A glutamate on a target helix draws an arginine, an asparagine and a tyrosine from the heavy-chain, and a phenylalanine from the light-chain, in the starting model studied here. The target is the plasmid stabilization system protein from Acidicapsa dinghuensis, and the binder is an antibody Fv. Every structure and binding effect below was computed; none was measured.

Target: MRIRWLRQALRTLDEEATYIAADDKTAARLVVGRILEAVERLSEQPGAGRPGRVPGTRELVVRNTRYILPYRVRGDTIEILRVFHASRRPPKRW

Starting design, heavy-chain then light-chain: VH: QVQLVESGGGVVKPGGSLRVSCVVSGFSLDYDRMHWVRQAPGKGLEWVSSINEDGDYKNYAESVKGRFTISRDNAKNSLYLQMNSLRAEDTAVYYCARVGFLEIRIQVLDPWGQGTLVTVSS VL: QAVVTQPPSVSGAPGQRVIISCTGSGSDIGDGYDVHWYQQLPGTAPKLLIYGDNKRPSGVPDRFSGSKSGTSASLAITGLQAEDEADYYCQSNESFTTAVFGGGTKLTVL

Backbone model:
């Protein structure tokens, strides 16, 4: 299936990576790599995530990180909605 | 400072096997994704394979899938490409390259090794 | 399957401007995928020249510039010098774990 990163998903990826890199650039590289790999695996298995806390979405837990990827399937496309820290309370809408 | 050195190239007959290696220095391989890229004599660059930092996610070009295996030994700072069922069209210089991050999210192949020549010839 | 096309050769006289194009099908350039450029001098490994469509790593002269529009990317070289004679490759990704290279462009300085 195709992957589409929504603009806000790319923005939150950059924000989280920049935040981590302020203390540890190696950790930031690892986390970004794991997030991008998780999206690649999701394109192969679009149902791998859990039902999302926001209606109409699914959530993929990124292994060995504290991040989740809220996403949705639209036709042949998987839309990545955010890069979201698992400890935060999700919004009512993405 | 950061160096990648390939080795293990040579001449092999069609149908034969060969393993090429890449030893890194100046950084720990534990944290980096790695690629193999090849270049046939007088031809362009062709991506071959990639592997993540843990070695549990690997990708291959269709032209080599089922014949080549990428692997790593992080304790030895080493990357490997096992090449089986070699064909004449696999004759190339084989480069290893590190995934570099230039704006955290932007991923490039940097640096590259200098390559090792594999010649498949009867 | 992704296909990225470059002209096989371009040429220019010293001091001139040349443009090397990199054209994809839309699923490999322009749809959120960055384009990178590598320079390969004769007998050497490729070296990163331009990343993220239009950014120069430290040490690359500002006479090298990149751009992207639609499904096409371009490398522009101004003030052409003899040492610019090399092969140039664009790279795009269908995914972050693979690389799709153009066929390469041989630049000849006349």
């Amino acid at each position: 299936m195709r992957i589409r990163w929504l603009r806000q998903a790319l923005r939150t990826l950059d924000e989280e990576a920049t935040y981590i890199a302020a203390d540890d650039k190696t950790a930031a590289r690892l986390v970004v790599g794991r997030i991008l790999e998780a999206v690649e695996r999701l394109s192969e298995q679009p149902g791998a995530g859990r039902p999302g806390r926001v209606p109409g979405t699914r959530e993929l837990v990124v292994r060995n990180t504290r991040y989740i990827l809220p996403y949705r399937v639209r036709g042949d496309t998987i839309e990545i909605l955010r890069v979201f820290h698992a400890s935060r309370r999700p919004p009512k809408r993405w | 400072q950061v160096q990648l050195v390939e080795s293990g190239g040579g001449v092999v007959k069609p149908g034969g096997s060969l393993r090429v290696s890449c030893v890194v220095s100046g950084f720990s391989l534990d944290y980096d994704r790695m690629h193999w890229v090849r270049q046939a004599p007088g031809k362009g660059l062709e991506w071959v394979s990639s592997i993540n930092e843990d070695g549990d996610y690997k990708n291959y070009a269709e032209s080599v899938k089922g014949r080549f295996t990428i692997s790593r030994d992080n304790a030895k700072n080493s990357l490997y490409l096992q090449m089986n069922s070699l064909r004449a069209e696999d004759t190339a210089v084989y480069y290893c390259a590190r995934v570099g991050f230039l704006e955290i999210r932007i991923q490039v192949l940097d640096p590259w090794g200098q390559g090792t020549l594999v010649t498949v010839s009867s | 399957q992704a296909v990225v096309t470059q002209p096989p050769s371009v040429s220019g006289a010293p001091g001139q401007r040349v443009i090397i194009s990199c054209t994809g099908s839309g699923s490999d350039i322009g749809d959120g995928y960055d384009v990178h450029w590598y320079q390969q001098l004769p007998g050497t490994a490729p070296k990163l020249l331009i990343y993220g469509d239009n950014k120069r790593p430290s040490g690359v002269p500002d006479r090298f510039s990149g751009s992207k529009s639609g499904t096409s990317a371009s490398l522009a070289i101004t003030g052409l010098q003899a040492e610019d004679e090399a092969d140039y490759y664009c790279q795009s990704n269908e995914s972050f774990t693979t690389a799709v290279f153009g066929g390469g462009t041989k630049l000849t300085v006349l």

Residues are numbered sequentially along each chain, not by an antibody scheme. The glutamate is target E37. Heavy-chain R33 formed a salt bridge with it, and heavy-chain N52 a hydrogen bond. Around it, heavy-chain D32 paired with target R29, heavy-chain E53 with target R34, and heavy-chain D56 with target R41 and R63. Light-chain S95, F96 and T97 lay by target E40. The best design so far is called the reference; each mutant was built from it and compared with it, and replaced it only when predicted to bind better.

## Light-chain T97S

This edit sat in CDR-L3, where T97 packed against target E40. Once T97S was made, the interaction with the target was predicted to be strengthened, and the mutant became the reference. S97 hydrogen-bonded to E40 through both its backbone and its side chain, while heavy-chain Y57 and the backbone of light-chain F96 also gained hydrogen bonds to E40. A smaller hydroxyl residue probably let the loop sit closer to this acid.

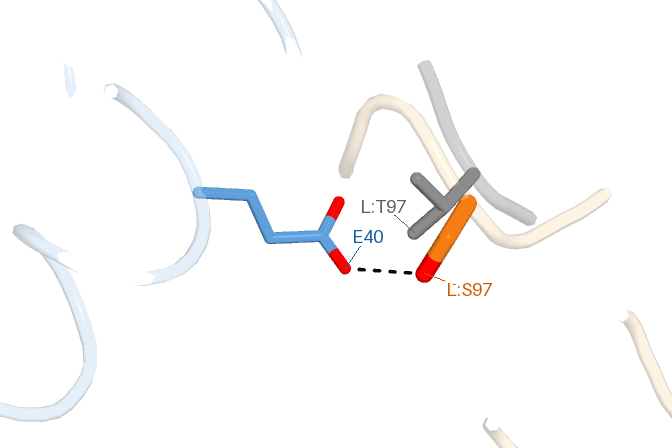
Close-up of light-chain T97S, with the old side chain in gray, the new one in orange and target E40 in blue. Dashes in these pictures mark polar contacts in a single prediction; the text goes by what most predictions agree on, which may be fewer bonds.

## Heavy-chain I104W with light-chain S95N and F96Y

Three edits came together. Heavy-chain I104, in CDR-H3, packed on target A17; light-chain S95 hydrogen-bonded to E40; light-chain F96 packed on G33, L36, E37 and E40. The target was predicted to associate less readily with this mutant, so the reference stayed. W104 reached A17, A21 and A28 and hydrogen-bonded to T18, and Y96 kept its predecessor's contacts, but N95 only packed on E40. That lost hydrogen bond may have contributed, though no edit can be singled out.

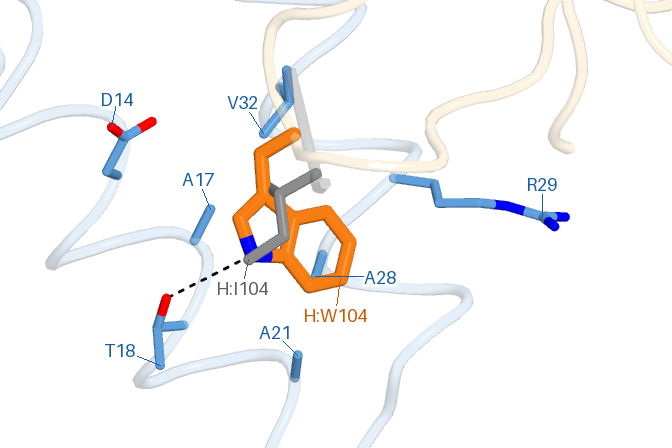
Close-up of heavy-chain I104W, with target residues including A17, T18, A21 and A28.

## Light-chain S97K

In the reference, S97 held target E40 with backbone and side-chain hydrogen bonds. With S97K on the binder, binding was predicted to be down, and the reference stood. K97 kept the backbone hydrogen bond, packed on E40 and formed a salt bridge with E44. However, heavy-chain Y57 and light-chain S95 both lost their hydrogen bonds to E40. The long lysine probably gained one charge pair at the expense of a compact polar cluster.

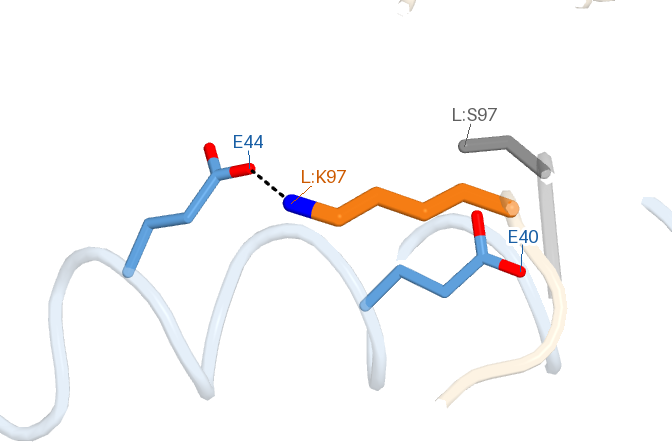
Close-up of light-chain S97K, with target E40 and E44.

## Heavy-chain Y31D with R105M

Heavy-chain Y31, in CDR-H1, packed on target T26 and L30. Heavy-chain R105, in CDR-H3, packed on L10 and L13 and formed a salt bridge with D14. The interaction made by this mutant was predicted to lose a great deal of strength, and the reference was kept. The model gave no pose reliable enough to read new contacts from. Methionine cannot replace arginine's charge opposite D14, which may be part of the reason, but the two edits were not separated.

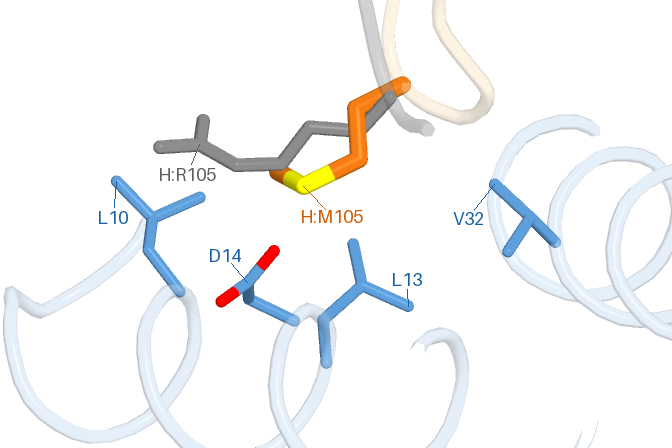
Close-up of heavy-chain R105M, with target L10, L13, D14 and V32.

## Heavy-chain Y31D with G100L

Y31D returned, again replacing a tyrosine that packed on target T26 and L30. Its partner was at G100, a CDR-H3 glycine with no steady target contact. As a result of the two edits, affinity was predicted to decrease, and the reference was retained. D31 only grazed T26 and L30, as its smaller side chain might suggest, and L100 found no steady contact. Heavy-chain R105 also stopped packing on L10. The share owed to each edit remained unknown.

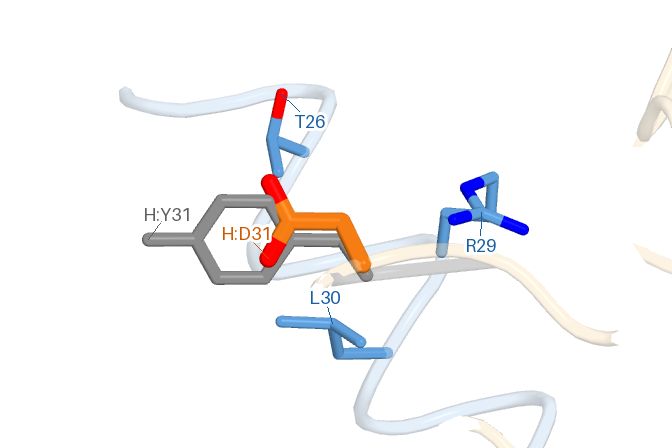
Close-up of heavy-chain Y31D, with target T26, R29 and L30.

## Heavy-chain Y31D and I104P with light-chain T98R

Here Y31 again packed on target T26 and L30, and heavy-chain I104 on A17, while light-chain T98 had no steady contact. This mutant was predicted to bind the target better, and all three edits were carried forward. D31 now packed on T26 and L30, and P104 still met A17. Light-chain R98 came just within reach of E40, where opposite charges could help a little. The gain belongs to the trio, since none was tried alone.

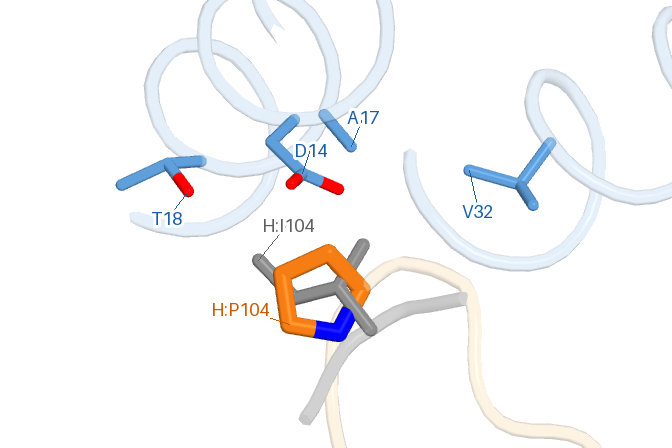
Close-up of heavy-chain I104P, with target D14, A17, T18 and V32.

## Heavy-chain E53Q with R105M

Heavy-chain E53, in CDR-H2, packed on target L30 and formed a salt bridge with R34, despite sitting near the like charge of E37. Heavy-chain R105 packed on L10, L13 and D14 and paired with D14. Once both edits were made, the interaction was predicted to be undermined, and the reference remained. Q53 kept only L30, and M105 only L13. Heavy-chain D54 took up a salt bridge with R34, but heavy-chain R33 stopped packing on G33. Losing two charged side chains probably weakened the fit.

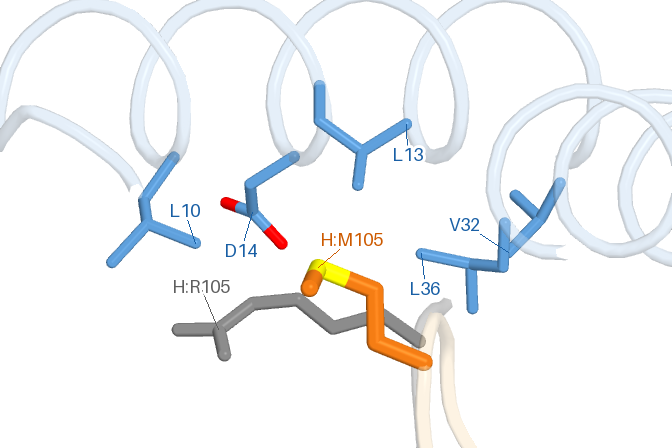
Close-up of heavy-chain R105M, with target L10, L13, D14, V32 and L36.

## Heavy-chain D30S with I106V

Neither D30, in CDR-H1, nor I106, in CDR-H3, had a steady target contact. The target was predicted to associate more readily with this mutant, which became the new reference. S30 and V106 touched nothing on the target either, but the neighbors shifted: heavy-chain L102 now packed on target R29 and V32, and heavy-chain R105 on L36 instead of D14. Heavy-chain D31 lost L30, and F101 lost its packing on R29. These contacts do not settle why binding improved, or which edit mattered.

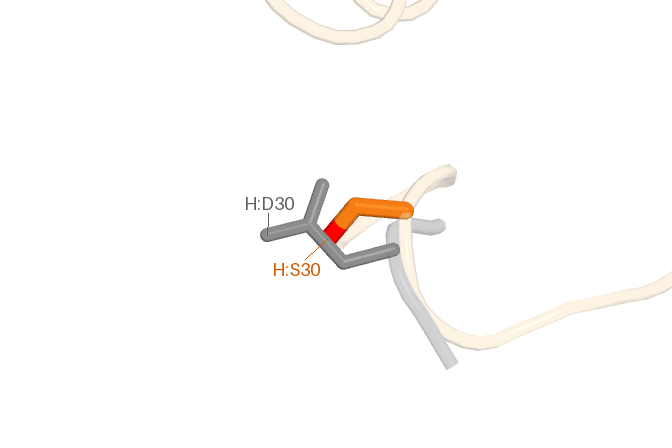
Close-up of heavy-chain D30S, with no target residue near enough to be drawn.

## Heavy-chain F101L

F101, in CDR-H3, now merely brushed target R29. With F101L on the binder, binding was predicted to be down, and the reference held its place. L101 packed on R29, and heavy-chain Y57 gained packing on E44. Against that, heavy-chain L102 let go of R29 and V32, and heavy-chain R105 of L36. The lost nonpolar contact between L102 and V32 is a plausible cost.

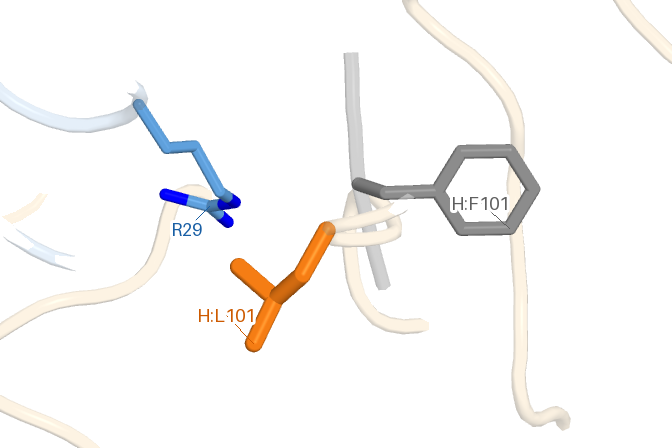
Close-up of heavy-chain F101L, with target R29.

## Heavy-chain L29F

L29, in CDR-H1, had no steady target contact. The interaction made by the L29F mutant was predicted to keep about the strength of the reference, which was left unchanged. F29 also touched nothing steadily. Light-chain D31 lost a salt bridge with target R2, and heavy-chain R98 came near the like charge of R29. A swap between two nonpolar residues away from the target may simply matter little.

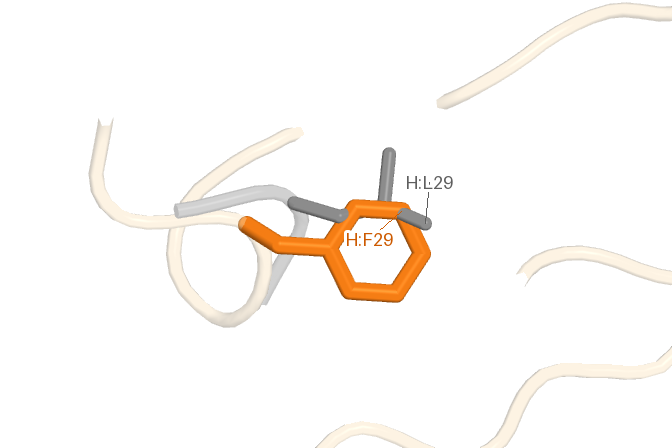
Close-up of heavy-chain L29F, with no target residue near enough to be drawn.

## Heavy-chain G100L

This time the edit at G100 stood alone, and the glycine barely met target R29. As a result of G100L, affinity was predicted to decrease, and the reference stayed. L100 had no steady contact. Heavy-chain F101 gained R29, P104 gained A17, and R105 regained its salt bridge with D14, but L102 lost R29 and V32, and R105 lost L36. Leucine's added bulk probably disturbed the loop.

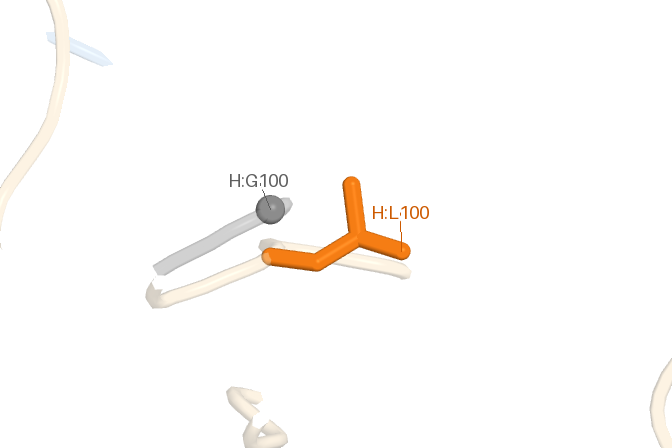
Close-up of heavy-chain G100L, with no target residue near enough to be drawn.

## Heavy-chain R33I with L102S

Heavy-chain R33, in CDR-H1, formed a salt bridge with target E37, packed on E37 and G33, and hydrogen-bonded to the backbone of G33. Heavy-chain L102 packed on R29 and V32. This mutant was predicted to bind the target far worse, and the reference was kept. No trustworthy pose emerged to show new contacts. Isoleucine has no charge to offer E37, a likely handicap, though the effect of L102S was not isolated.

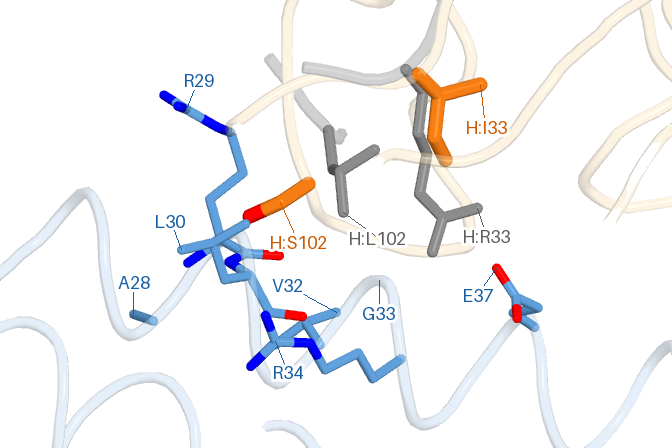
Close-up of heavy-chain R33I and L102S laid onto the earlier design's pose, with target residues including R29, V32, G33 and E37.

## Heavy-chain E53Q, F101L and R105M

E53 packed on target L30 and paired with R34, F101 grazed R29, and R105 packed on L10 and L36. Once the three edits were made, the interaction was predicted to be severely undermined, and the reference stood. The side chain of Q53 hydrogen-bonded to the backbone of R29 and packed on L30; L101 had no steady contact; M105 packed on W5 and L10. Heavy-chain D54 paired with R34, but R33 lost its packing on G33 and E37 and its hydrogen bond to G33. That weaker hold by R33 may explain part of the drop.

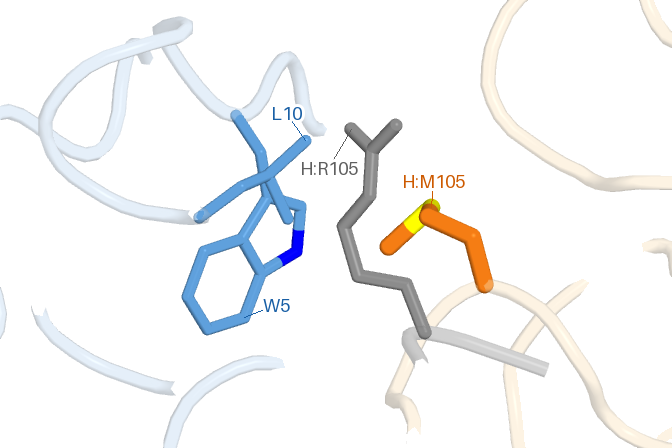
Close-up of heavy-chain R105M, the old binder laid onto the new pose, with target W5 and L10.

## Heavy-chain F101L and R105M with light-chain D34G

F101 again grazed target R29, and R105 packed on L10 and L36. Light-chain D34, in CDR-L1, had no steady contact. The target was predicted to associate less readily with this mutant, and the reference did not change. L101 packed on R29, M105 on L13 and L36, and G34 on nothing. Heavy-chain L102 lost R29 and V32, and light-chain D31 lost its salt bridge with R2. The loss of L102's nonpolar contact may have contributed, but the edits cannot be ranked.

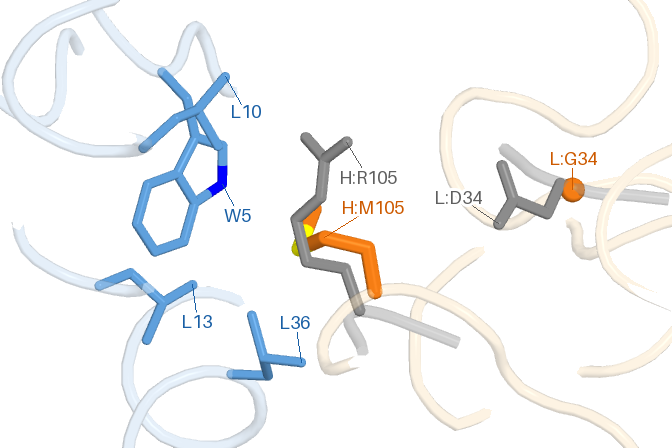
Close-up of heavy-chain R105M and light-chain D34G, with target W5, L10, L13 and L36.

## Heavy-chain E53Q

Now E53Q was made alone, replacing the glutamate that paired with target R34 and packed on L30. With E53Q on the binder, binding was predicted to be far down, and the reference was retained. Q53 kept L30 but not the salt bridge. Heavy-chain F101 gained packing on A28, R29 and V32, while R33 stopped packing on G33 and E37, and L102 on R29. Glutamine is nearly glutamate's size, so the missing charge is the likeliest cause.

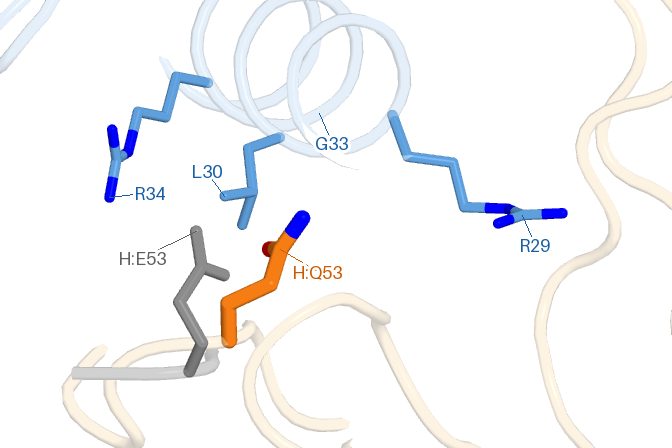
Close-up of heavy-chain E53Q, with target R29, L30, G33 and R34.

## Light-chain S97W

S97 still made its backbone and side-chain hydrogen bonds to target E40. The interaction made by the S97W mutant was predicted to lose much of its strength, and the reference stayed. The model settled on no dependable pose, so W97's contacts cannot be described. Tryptophan is probably too large for a place where serine fitted closely.

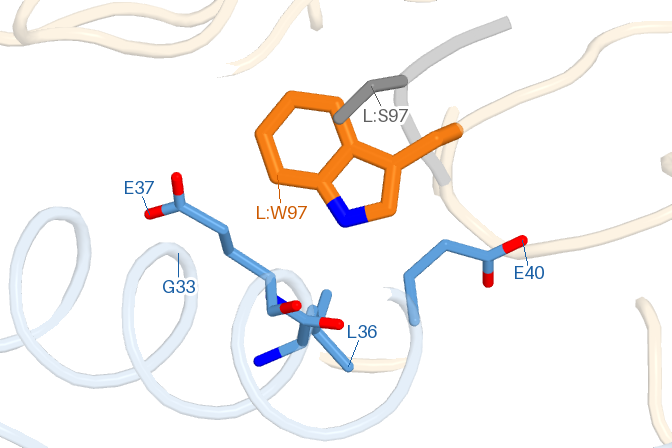
Close-up of light-chain S97W, with target G33, L36, E37 and E40.

## Heavy-chain V106I with light-chain S97T

Both edits restored starting residues. Heavy-chain V106 had no steady contact, and light-chain S97 held target E40 with its two hydrogen bonds. As a result of the pair, affinity was predicted to decrease sharply, and the reference was kept. T97 retained both hydrogen bonds and added packing on E40, and I106 still touched nothing. Heavy-chain L102, however, lost R29 and V32, a nonpolar loss that may have contributed. The contacts do not divide the blame.

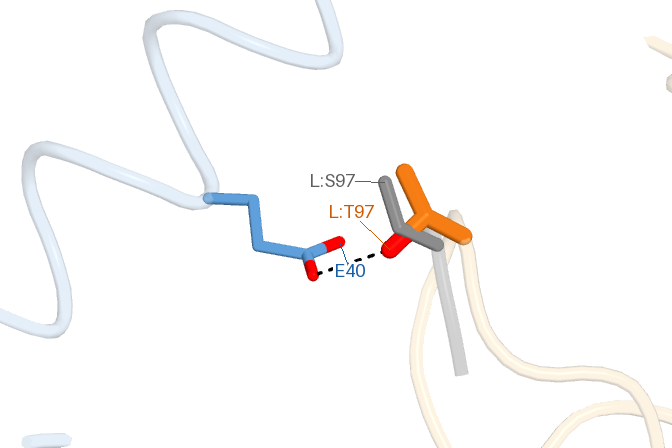
Close-up of light-chain S97T, with target E40.

## The best design

The best design overall was the mutant that brought in heavy-chain D30S and I106V. It also carried heavy-chain Y31D and I104P and light-chain T97S and T98R, and was predicted to bind far better than the start.

Best design, heavy-chain then light-chain: VH: QVQLVESGGGVVKPGGSLRVSCVVSGFSLSDDRMHWVRQAPGKGLEWVSSINEDGDYKNYAESVKGRFTISRDNAKNSLYLQMNSLRAEDTAVYYCARVGFLEPRVQVLDPWGQGTLVTVSS VL: QAVVTQPPSVSGAPGQRVIISCTGSGSDIGDGYDVHWYQQLPGTAPKLLIYGDNKRPSGVPDRFSGSKSGTSASLAITGLQAEDEADYYCQSNESFSRAVFGGGTKLTVL

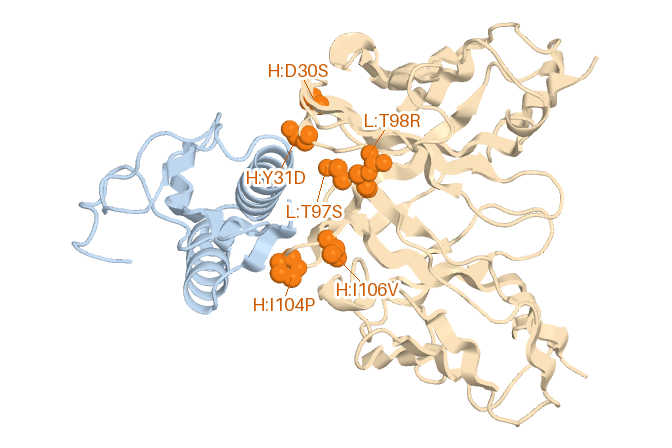
The whole final complex, with the target in pale blue, the binder in pale orange and the side chains that differ from the start as orange spheres.

## What this target wants from a binder

The predictions favor matching the charges on the target's helices. Heavy-chain position 53 needs an acid for target R34: glutamine was predicted to be much worse alone, and it also failed to help in combinations. Heavy-chain R33 suits target E37, although its only replacement came with a second edit. Heavy-chain D32 and D56 pair with target arginines, but were never varied.

Beside target E40, light-chain position 97 favors a small hydroxyl residue. Serine was predicted to beat threonine in the starting design, while lysine and tryptophan were both unfavorable. Light-chain F96 packs nearby, but its one edit was not isolated.

In CDR-H3, the predictions favor keeping G100 and F101, since leucine at either was unfavorable even alone. L102 offers nonpolar contact to target V32, and arginine at 105 looks preferable to methionine, though neither was tested by itself. Heavy-chain D31 appeared in both better and worse combinations, so its own value is open. Above all, avoid removing a paired charge, crowding E40 or adding bulk at G100; extra contacts alone did not ensure a better prediction.